Editing an antibody Fv against a multi-ubiquitin domain-containing protein

The target is a multi-ubiquitin domain-containing protein from Actinomycetes: MTAVSQELSKKKKDKEYKVVINGTETFLEHDRITYEELGELAFPGHDPAAMFTVTYRHADPSHGGKASGTLVAGESVKVKKKGTEFHVRLTTRS

The starting Fv, numbered sequentially along each chain: VH: EVQLVQSGAEVKKPGSSVKVSCKASGGTFSGSVISWVRQAPGQGLEWMGGILPHFGRANYAQKFQGRVTITADESTSTAYMELSSLRSEDTAVYYCARFPLSINEDRGISWGQGTLVTVSS VL: NFMLTQPHSVSESPGKTVTISCTRSSGSIGSAYVYWYQQRPGSAPTTVIYRDDERPSGVPDRFSGSIDSSSNSASLTISGLKTEDEADYYCQSYDVDLNIRVFGGGTKLTVL

Here is the predicted structure of the unmutated complex.
Amino acid sequence: MTAVSQELSKKKKDKEYKVVINGTETFLEHDRITYEELGELAFPGHDPAAMFTVTYRHADPSHGGKASGTLVAGESVKVKKKGTEFHVRLTTRS
Amino acid sequence: EVQLVQSGAEVKKPGSSVKVSCKASGGTFSGSVISWVRQAPGQGLEWMGGILPHFGRANYAQKFQGRVTITADESTSTAYMELSSLRSEDTAVYYCARFPLSINEDRGISWGQGTLVTVSS
Amino acid sequence: NFMLTQPHSVSESPGKTVTISCTRSSGSIGSAYVYWYQQRPGSAPTTVIYRDDERPSGVPDRFSGSIDSSSNSASLTISGLKTEDEADYYCQSYDVDLNIRVFGGGTKLTVL
Repeated sequence: MTAVSQELSKKKKDKEYKVVINGTETFLEHDRITYEELGELAFPGHDPAAMFTVTYRHADPSHGGKASGTLVAGESVKVKKKGTEFHVRLTTRS
Repeated sequence: EVQLVQSGAEVKKPGSSVKVSCKASGGTFSGSVISWVRQAPGQGLEWMGGILPHFGRANYAQKFQGRVTITADESTSTAYMELSSLRSEDTAVYYCARFPLSINEDRGISWGQGTLVTVSS
Repeated sequence: NFMLTQPHSVSESPGKTVTISCTRSSGSIGSAYVYWYQQRPGSAPTTVIYRDDERPSGVPDRFSGSIDSSSNSASLTISGLKTEDEADYYCQSYDVDLNIRVFGGGTKLTVL
């Protein structure tokens, strides 16, 4: 890796958001992620009717959000540059 | 690597609907948003909406809300865009494009070859 | 949401350098990555710059991208212009609040 490559990598970190989804580090290009996006990242190729339990902590509570909580379908959460954690589990429909 | 192959050109009458398909080859739609972008003759690119592979509902540009329906069939790795109540100003080339959800899985943005839809009386 | 404004056209001679601007109307240009696409007549767009300043494999190093926070803009710079660079160029960014993608109006590059 050249010095130029290292400098470019530092610039890109200012626009990247490192989250953890079910223990896996994931890099996002924006500071907001939806319930649906989390389901797709955690369980790629899942049944279209799948339901999830989504919990989070260390999120960005600004703009009326919470640092921790749950997401339901249609909701999103603002994430920090790093440290936001998600737990996504498949549930049965009822 | 992932190639997007779209259905063929269509000629439609005003007031009808069109459904364009976009099939992934050499990969799947997993971990990505499939967007639809159109380009009227002599005009720029206009984002219409996008879909996550596991949802029947999509996110749409306000301009198209109520007229466009974007769907996906994961079993066939095919996305669809249906535009209803067609008007002459809907004459355009319609593109699908695959945008990764995360940088970890960024294998680049893939564009389909485009589908010309002509709306004429 | 915001708009991305590009010059309608630019022209320059072979071997010279051209810069195409992409100015964001509201909110910071730095809040989301900017992508650049090249579109030749009759063809689908292709990516020439990822994430502000990265080149995909196969894109010549004479293509470069940059961000200027003070003017709230992104730029595509093409040095050593070749006639094959004659195309339409589009910038694209993301509105994080509305969860939508925004394209610039496009710039026609003519290589004289």

The structures described here, and every gain, loss or lack of change in binding, are computed estimates rather than measurements.

1. H:H54N+L:Y33A, with H: marking the heavy chain and L: the light, is predicted to be tolerated, leaving binding about the same. The asparagine keeps the histidine's hydrogen bond to target E40 and gives up the one to target H46. The alanine still touches target E29 but loses the tyrosine's contacts with K12, K15 and E16 (residues without a prefix are the target's). A salt bridge from L:E54 to K12 also goes. The contacts do not explain why these losses cost so little, and the start remains the best design so far.

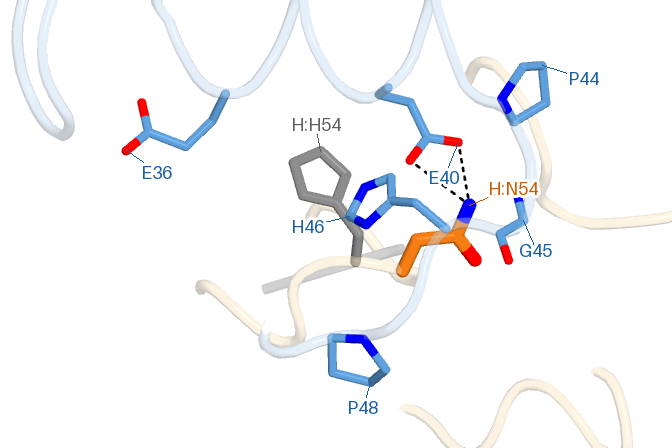
H:H54N near target E40, G45 and H46, with the old side chain in gray, the new one in orange and target residues in blue. Here and below, any dashes link polar atoms that lie close in one sampled model; some don't hold up in repeat predictions, and the text doesn't count them.

2. With H:P53K+H:H54T, predicted binding is essentially unchanged. The threonine only grazes H46 and P48 and makes neither of the histidine's hydrogen bonds, and L:E54 again lets go of K12. The lysine, replacing a proline with no lasting contact, forms a salt bridge with E40. That new charge pair may offset the losses. Neither edit is kept.

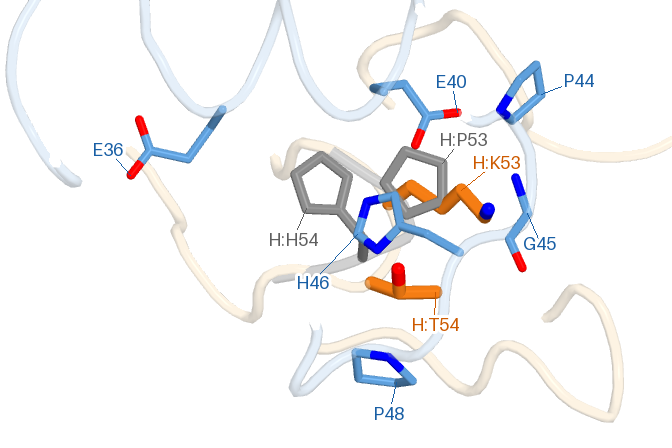
H:P53K+H:H54T beside target E40, H46 and P48.

3. L:Y33A alone is expected to have little effect on affinity. The tyrosine hydrogen bonds to E16 and the K12 backbone and lies against K15, E16 and E29, whereas alanine reaches only E29. A well-connected side chain can evidently be dispensable, perhaps because its polar contacts merely replace bonds to water. The edit is not carried forward.

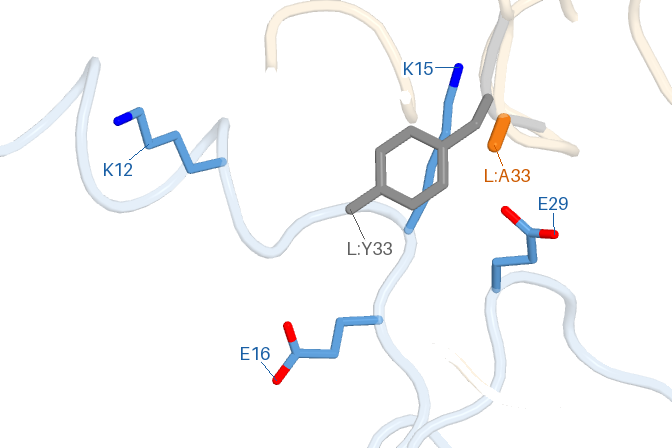
L:Y33A among target K12, K15, E16 and E29.

4. L:D53N makes predicted binding weaker and is dropped. The aspartate in CDR-L2 only brushes K11 and K12, and the mutant cannot be placed reliably on the target. Asparagine is nearly the same size but neutral, which suggests that negative charge helps near this lysine-rich loop even without close contact.

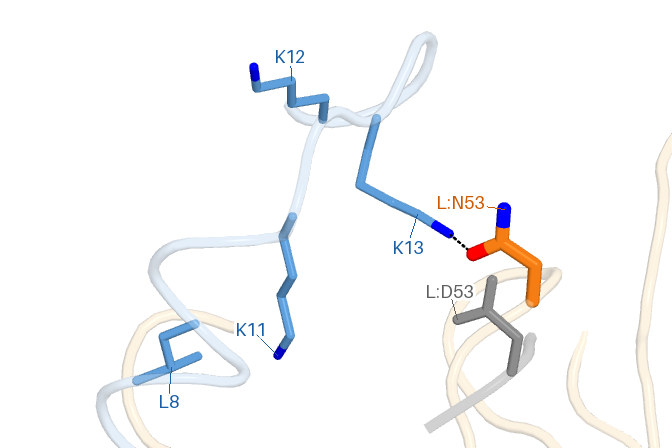
L:D53N near target K11, K12 and K13.

5. L:G30E is predicted to be neutral. Both glycine and glutamate at this CDR-L1 position make only glancing contact with K15. The added acid forms no salt bridge despite the nearby lysine, and the starting design stays in place.

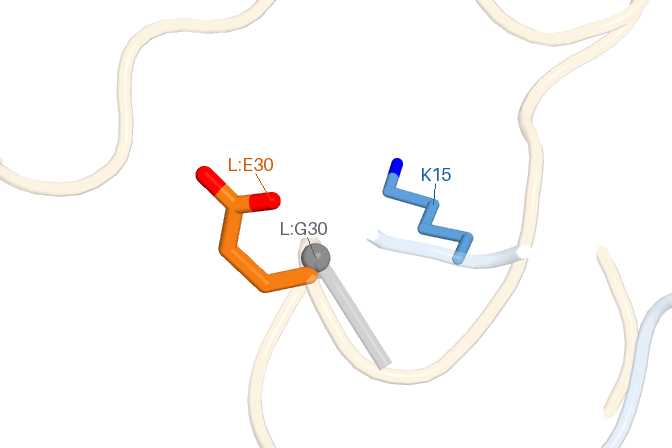
L:G30E next to target K15.

6. H:G31I is expected to reduce affinity sharply. This CDR-H1 glycine hydrogen bonds to E40 through its backbone, and with isoleucine no dependable binding pose emerges. A backbone lying so close to the target may leave no room for a branched side chain, or the loop may need the flexibility of glycine. The glycine stays.

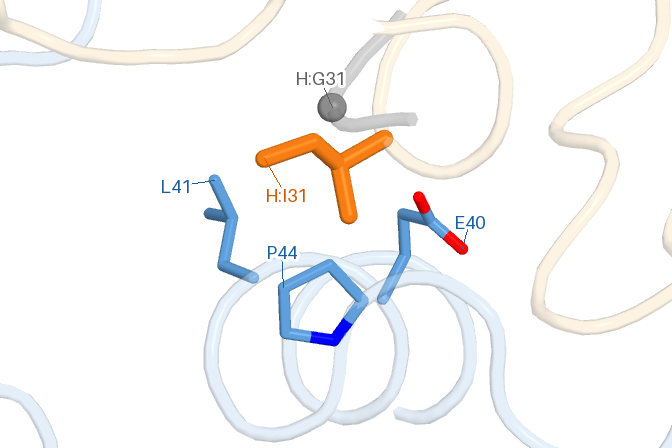
H:G31I overlaid on the earlier design's pose, with target E40, L41 and P44.

7. H:F55H+H:R57K is expected to enhance affinity. In CDR-H2, the phenylalanine simply rests against E36. The histidine keeps that contact, reaches H46 and F52, and hydrogen bonds to both H46 and the E36 backbone. The lysine settles against E36, where the arginine had no stable contact, and L:R51 gains a backbone hydrogen bond with K12. A ring able to donate and accept hydrogen bonds plausibly suits this polar site, though the two edits cannot be credited separately. This mutant becomes the best design so far.

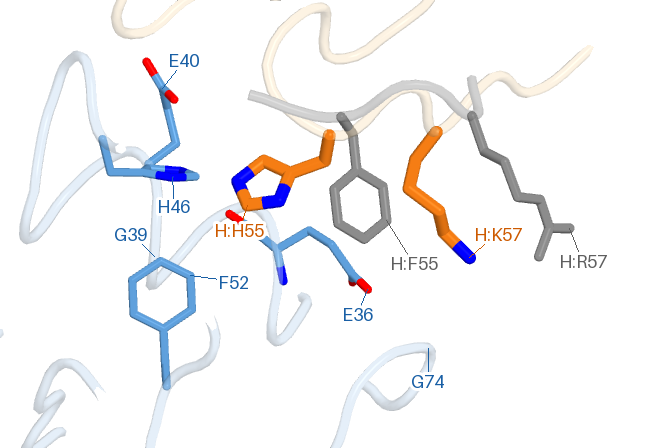
H:F55H+H:R57K with target E36, E40, H46 and F52.

8. For H:G31H, predicted binding is much weaker, and the edit is discarded. As with isoleucine, replacing the glycine whose backbone bonds to E40 leaves the complex without a trustworthy pose. A polar ring and a hydrophobic branch fare alike, pointing to size or backbone geometry more than polarity.

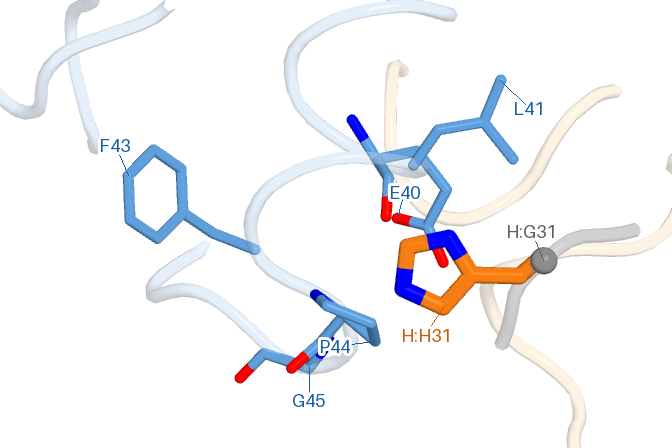
H:G31H superimposed on the earlier design's pose, near target E40, L41 and P44.

9. H:H54F+H:S102G is predicted to be damaging. In the best design so far, H:H54 lies against G45. The phenylalanine also covers E40 and H46, but neighboring H:H55 loses its bond to the E36 backbone, and L:R51 comes close to the like-charged K12. In CDR-H3, glycine skims T26, F27 and L41 just as serine does. The extra packing apparently fails to repay the polar costs, although a more flexible CDR-H3 could also matter. The pair is set aside.

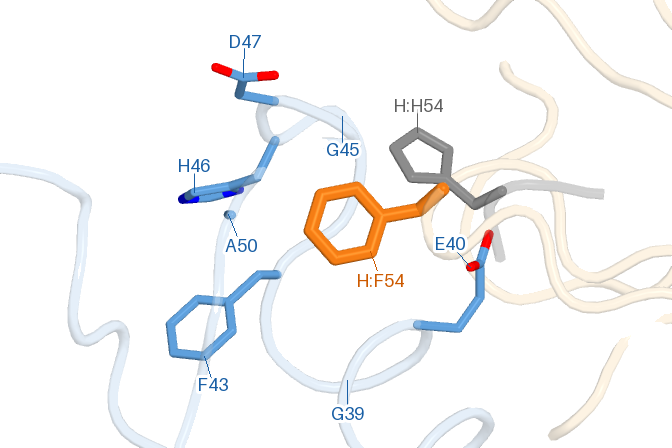
H:H54F beside target E40, G45 and H46.

10. H:I103F+L:V96Y is expected to reduce affinity. H:I103 normally sits against E16, F27 and E29 and pairs its backbone with that of the strand residue F27, while L:V96 touches H30. The mutant docks differently, with the phenylalanine on P48 and the tyrosine against H46, D47 and L90, bonded to the D47 backbone. One or both larger rings may fit the original site poorly. The new contacts come at the expense of the old, and neither edit is retained.

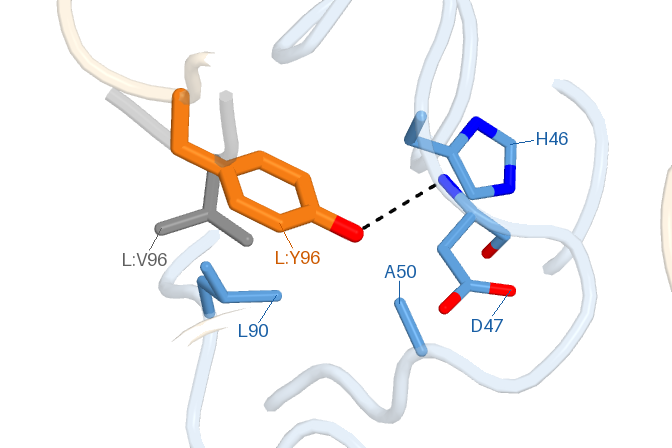
L:V96Y with target H46, D47 and L90, the old binder laid onto the new pose.

11. L:D52Y+L:D53I is predicted to be severely damaging. In the best design so far, these aspartates form salt bridges with K15 and K12, respectively. Their uncharged replacements cannot do so, and the mutant's placement is uncertain. Together with L:D53N, this suggests that the target's lysines favor an acidic CDR-L2. Both aspartates remain.

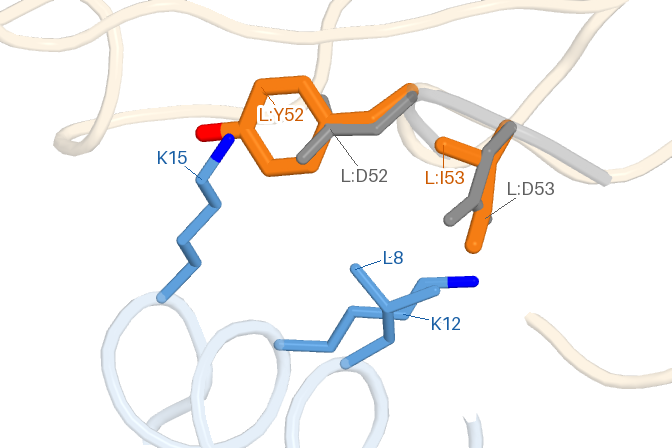
L:D52Y+L:D53I overlaid on the earlier design's pose, with target L8, K12 and K15.

12. With H:I103L, predicted binding is stronger. Leucine keeps the contacts with E16, F27 and E29 and the backbone pairing with F27. Elsewhere, H:H54 comes to rest against E40 and L:Y33 loses touch with E29. These small changes do not clearly explain the gain, though moving the branch point one carbon away from the backbone may ease the fit against the strand. The edit joins H:F55H+H:R57K in the best design so far.

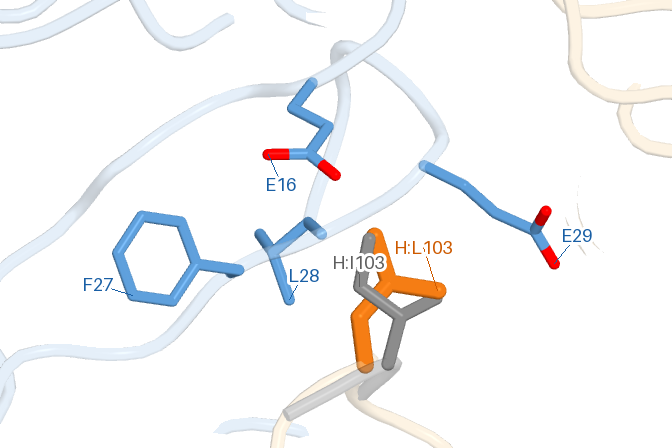
H:I103L against target E16, F27, L28 and E29.

13. H:H55L+H:L103Y is expected to reduce affinity greatly. Leucine still touches E36 and H46 but cannot make the histidine's hydrogen bonds, and it no longer reaches F52. Tyrosine retains the F27 backbone pairing and bonds to E16, but loses E29. The pose shifts, and L:Y33 gives up its hold on E16 and its packing against K12. Lost polar bonds in CDR-H2, added bulk in CDR-H3 or both could be responsible. The mutant is not kept.

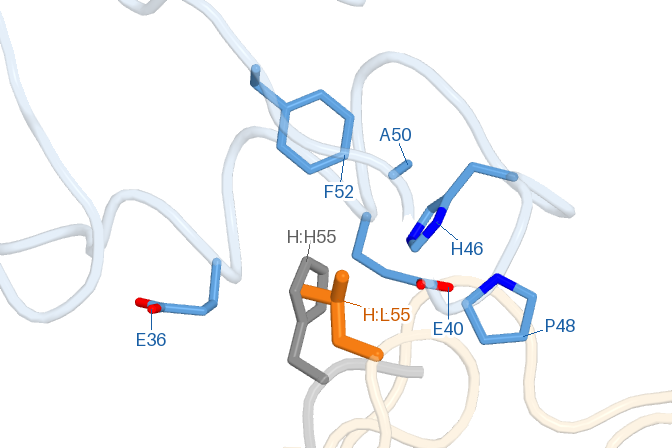
H:H55L near target E36, H46 and F52.

14. H:G31R+H:L103K leaves predicted binding far weaker and is discarded. The edits replace the glycine bonded to E40 and the leucine lying along F27, and no reliable pose results. Positive charges might seem attractive beside E40, E16 and E29, but a side chain must also fit. The earlier results at H:G31 suggest that arginine alone could account for the loss, so the lysine's share is unknown.

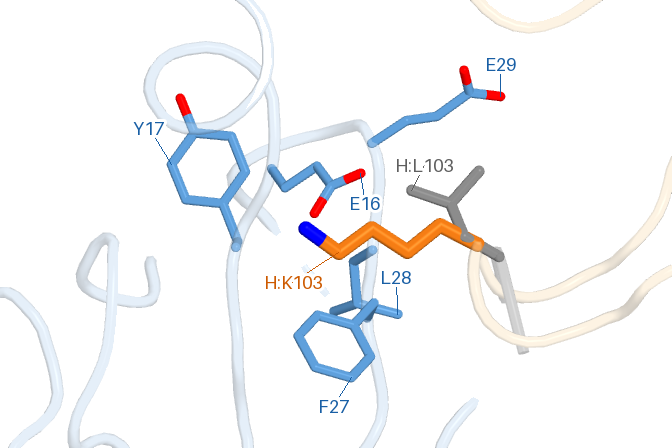
H:L103K superimposed on the earlier design's pose, with target E16, F27 and E29.

15. H:L52H+H:H55T is predicted to be damaging. H:L52 spans E36, E37 and E40 on the target's helix, whereas the histidine contacts only E37, to which it hydrogen bonds. Threonine preserves only the packing against E36 from the H:H55 network. The bonds from H:H54 to E40 and from L:Y33 to the K12 backbone also disappear. The new bond seems a poor exchange for all this, and the best design so far is unchanged.

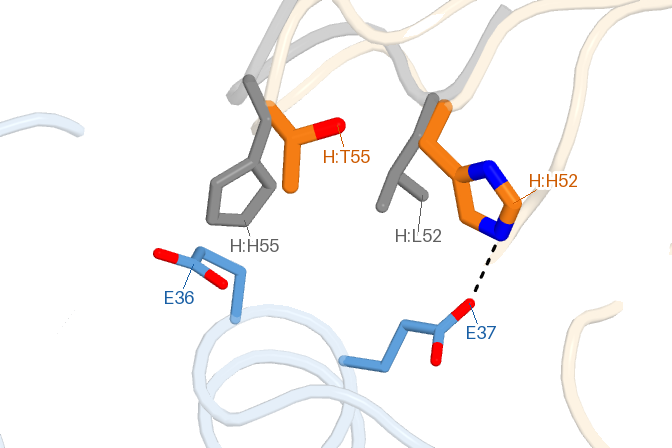
H:L52H+H:H55T with target E36 and E37, the old binder laid onto the new pose.

16. H:H54N+L:Y33V is predicted to be advantageous. Asparagine trades the histidine's bond to E40 for bonds to both the side chain and backbone of H46. Valine loses the tyrosine's hydrogen bonds but nestles against E16 and E29. Around them, H:S30 meets P44, and salt bridges form from L:R51 to E16 and from L:D53 to K13, while that from L:E54 to K12 is lost. H:H54N was neutral alongside L:Y33A in the starting design, so the gain may depend on the valine, on the edits adopted since, or on both. Both edits enter the best design so far.

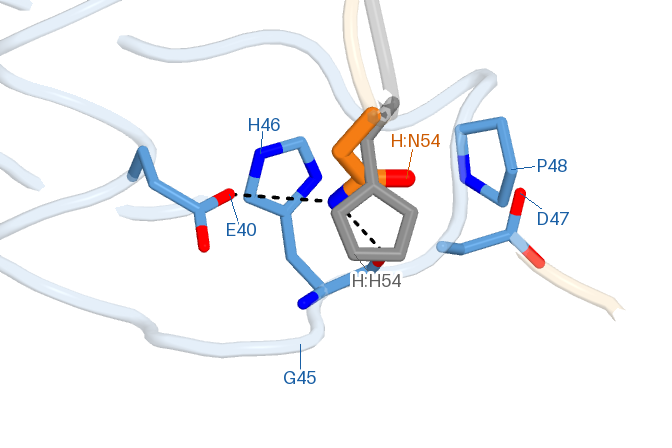
H:H54N beside target E40, G45, H46 and D47.

17. For H:N54Y+L:A32W, predicted binding is much weaker. Tyrosine lies against G45 and H46 without the asparagine's hydrogen bonds, and H:H55 loses its bonds to E36 and H46. The tryptophan, replacing an alanine that scarcely meets K15 and E29, reaches H30 and D31 and makes a backbone hydrogen bond with K15, while H:E74 gains contact with P48. As with H:H54F, a large ring may disturb the neighboring histidine, though both mutants carry a second edit. Neither edit is adopted.

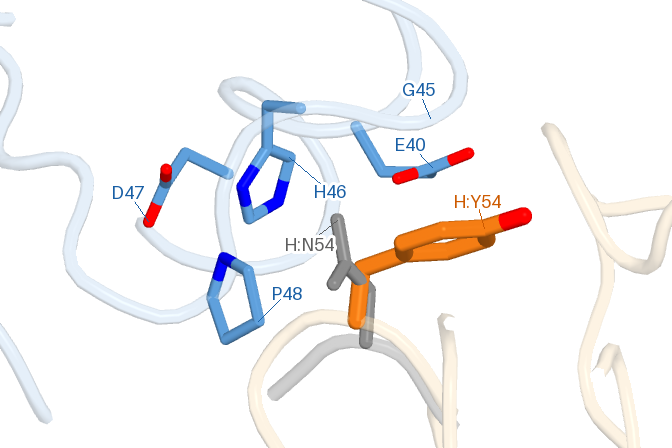
H:N54Y near target G45, H46 and P48.

18. H:L101W+L:Y94R is expected to cause a large drop in affinity. H:L101 fits against E37, E40 and L41 on the helix, and L:Y94 in CDR-L3 leans on H30. Tryptophan may be too large for the first site, or arginine a poor substitute for the ring at the second. With no credible pose for the mutant, these remain guesses, and the pair is dropped.

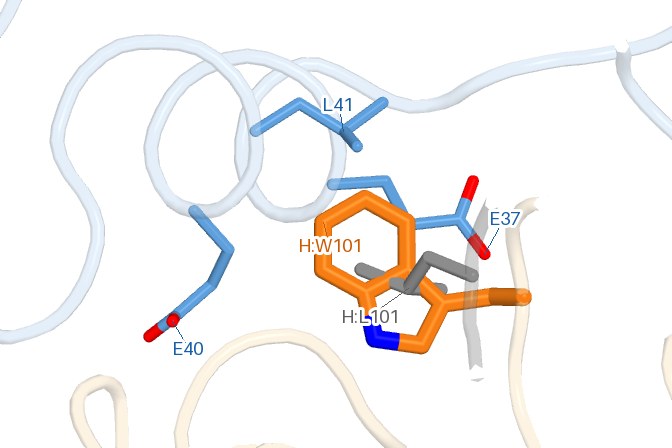
H:L101W with target E37, E40 and L41.

The best design overall is mutant 16, which carries H:H54N+H:F55H+H:R57K+H:I103L+L:Y33V. Its interface is modelled with confidence, and its predicted binding is far stronger than that of the start.

Its sequence is: VH: EVQLVQSGAEVKKPGSSVKVSCKASGGTFSGSVISWVRQAPGQGLEWMGGILPNHGKANYAQKFQGRVTITADESTSTAYMELSSLRSEDTAVYYCARFPLSLNEDRGISWGQGTLVTVSS VL: NFMLTQPHSVSESPGKTVTISCTRSSGSIGSAVVYWYQQRPGSAPTTVIYRDDERPSGVPDRFSGSIDSSSNSASLTISGLKTEDEADYYCQSYDVDLNIRVFGGGTKLTVL

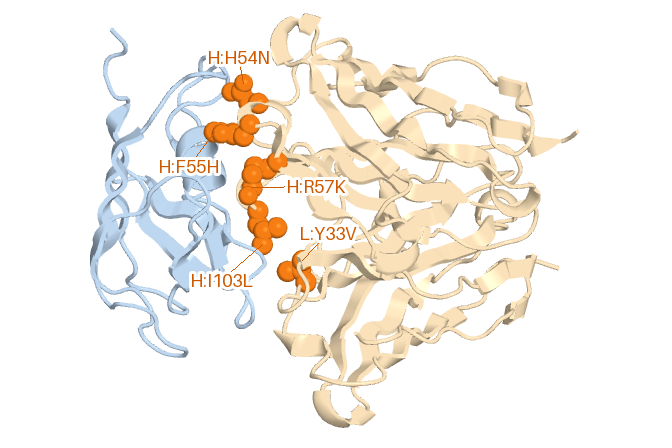
The final complex, with the target in pale blue, the binder in pale orange and side chains that differ from the start as orange spheres.

Against the target's acidic helix and the loop around H46, the predictions favor compact hydrogen-bonding side chains, H:N54 and H:H55, with H:K57 beside E36. Leucines H:L52 and H:L101 cover the helix, and glycine H:G31 brings its backbone up to E40. Along the target's strand, the preference is for leucine at H:L103, which pairs with the F27 backbone while H:N104 bonds to the backbones of E25 and F27.

In the light chain, the predictions favor keeping the acids L:D52, L:D53 and L:E54 opposite the lysine-rich loop. A small side chain such as L:V33 suffices beside E16 and E29, which form salt bridges with L:R51 and L:R101, respectively, while L:Y94 and L:V96 rest on H30.

The clearest things to avoid, each seen in single edits, are a bulky replacement for H:G31 and loss of the charge at L:D53. Paired edits also argue, less directly, against large aromatic rings in place of H:N54, H:L101 or H:L103, and against removing the hydrogen bonds of H:H55. Overall, the predictions favor a close backbone approach and well-placed polar groups over larger side chains that simply touch more of the target.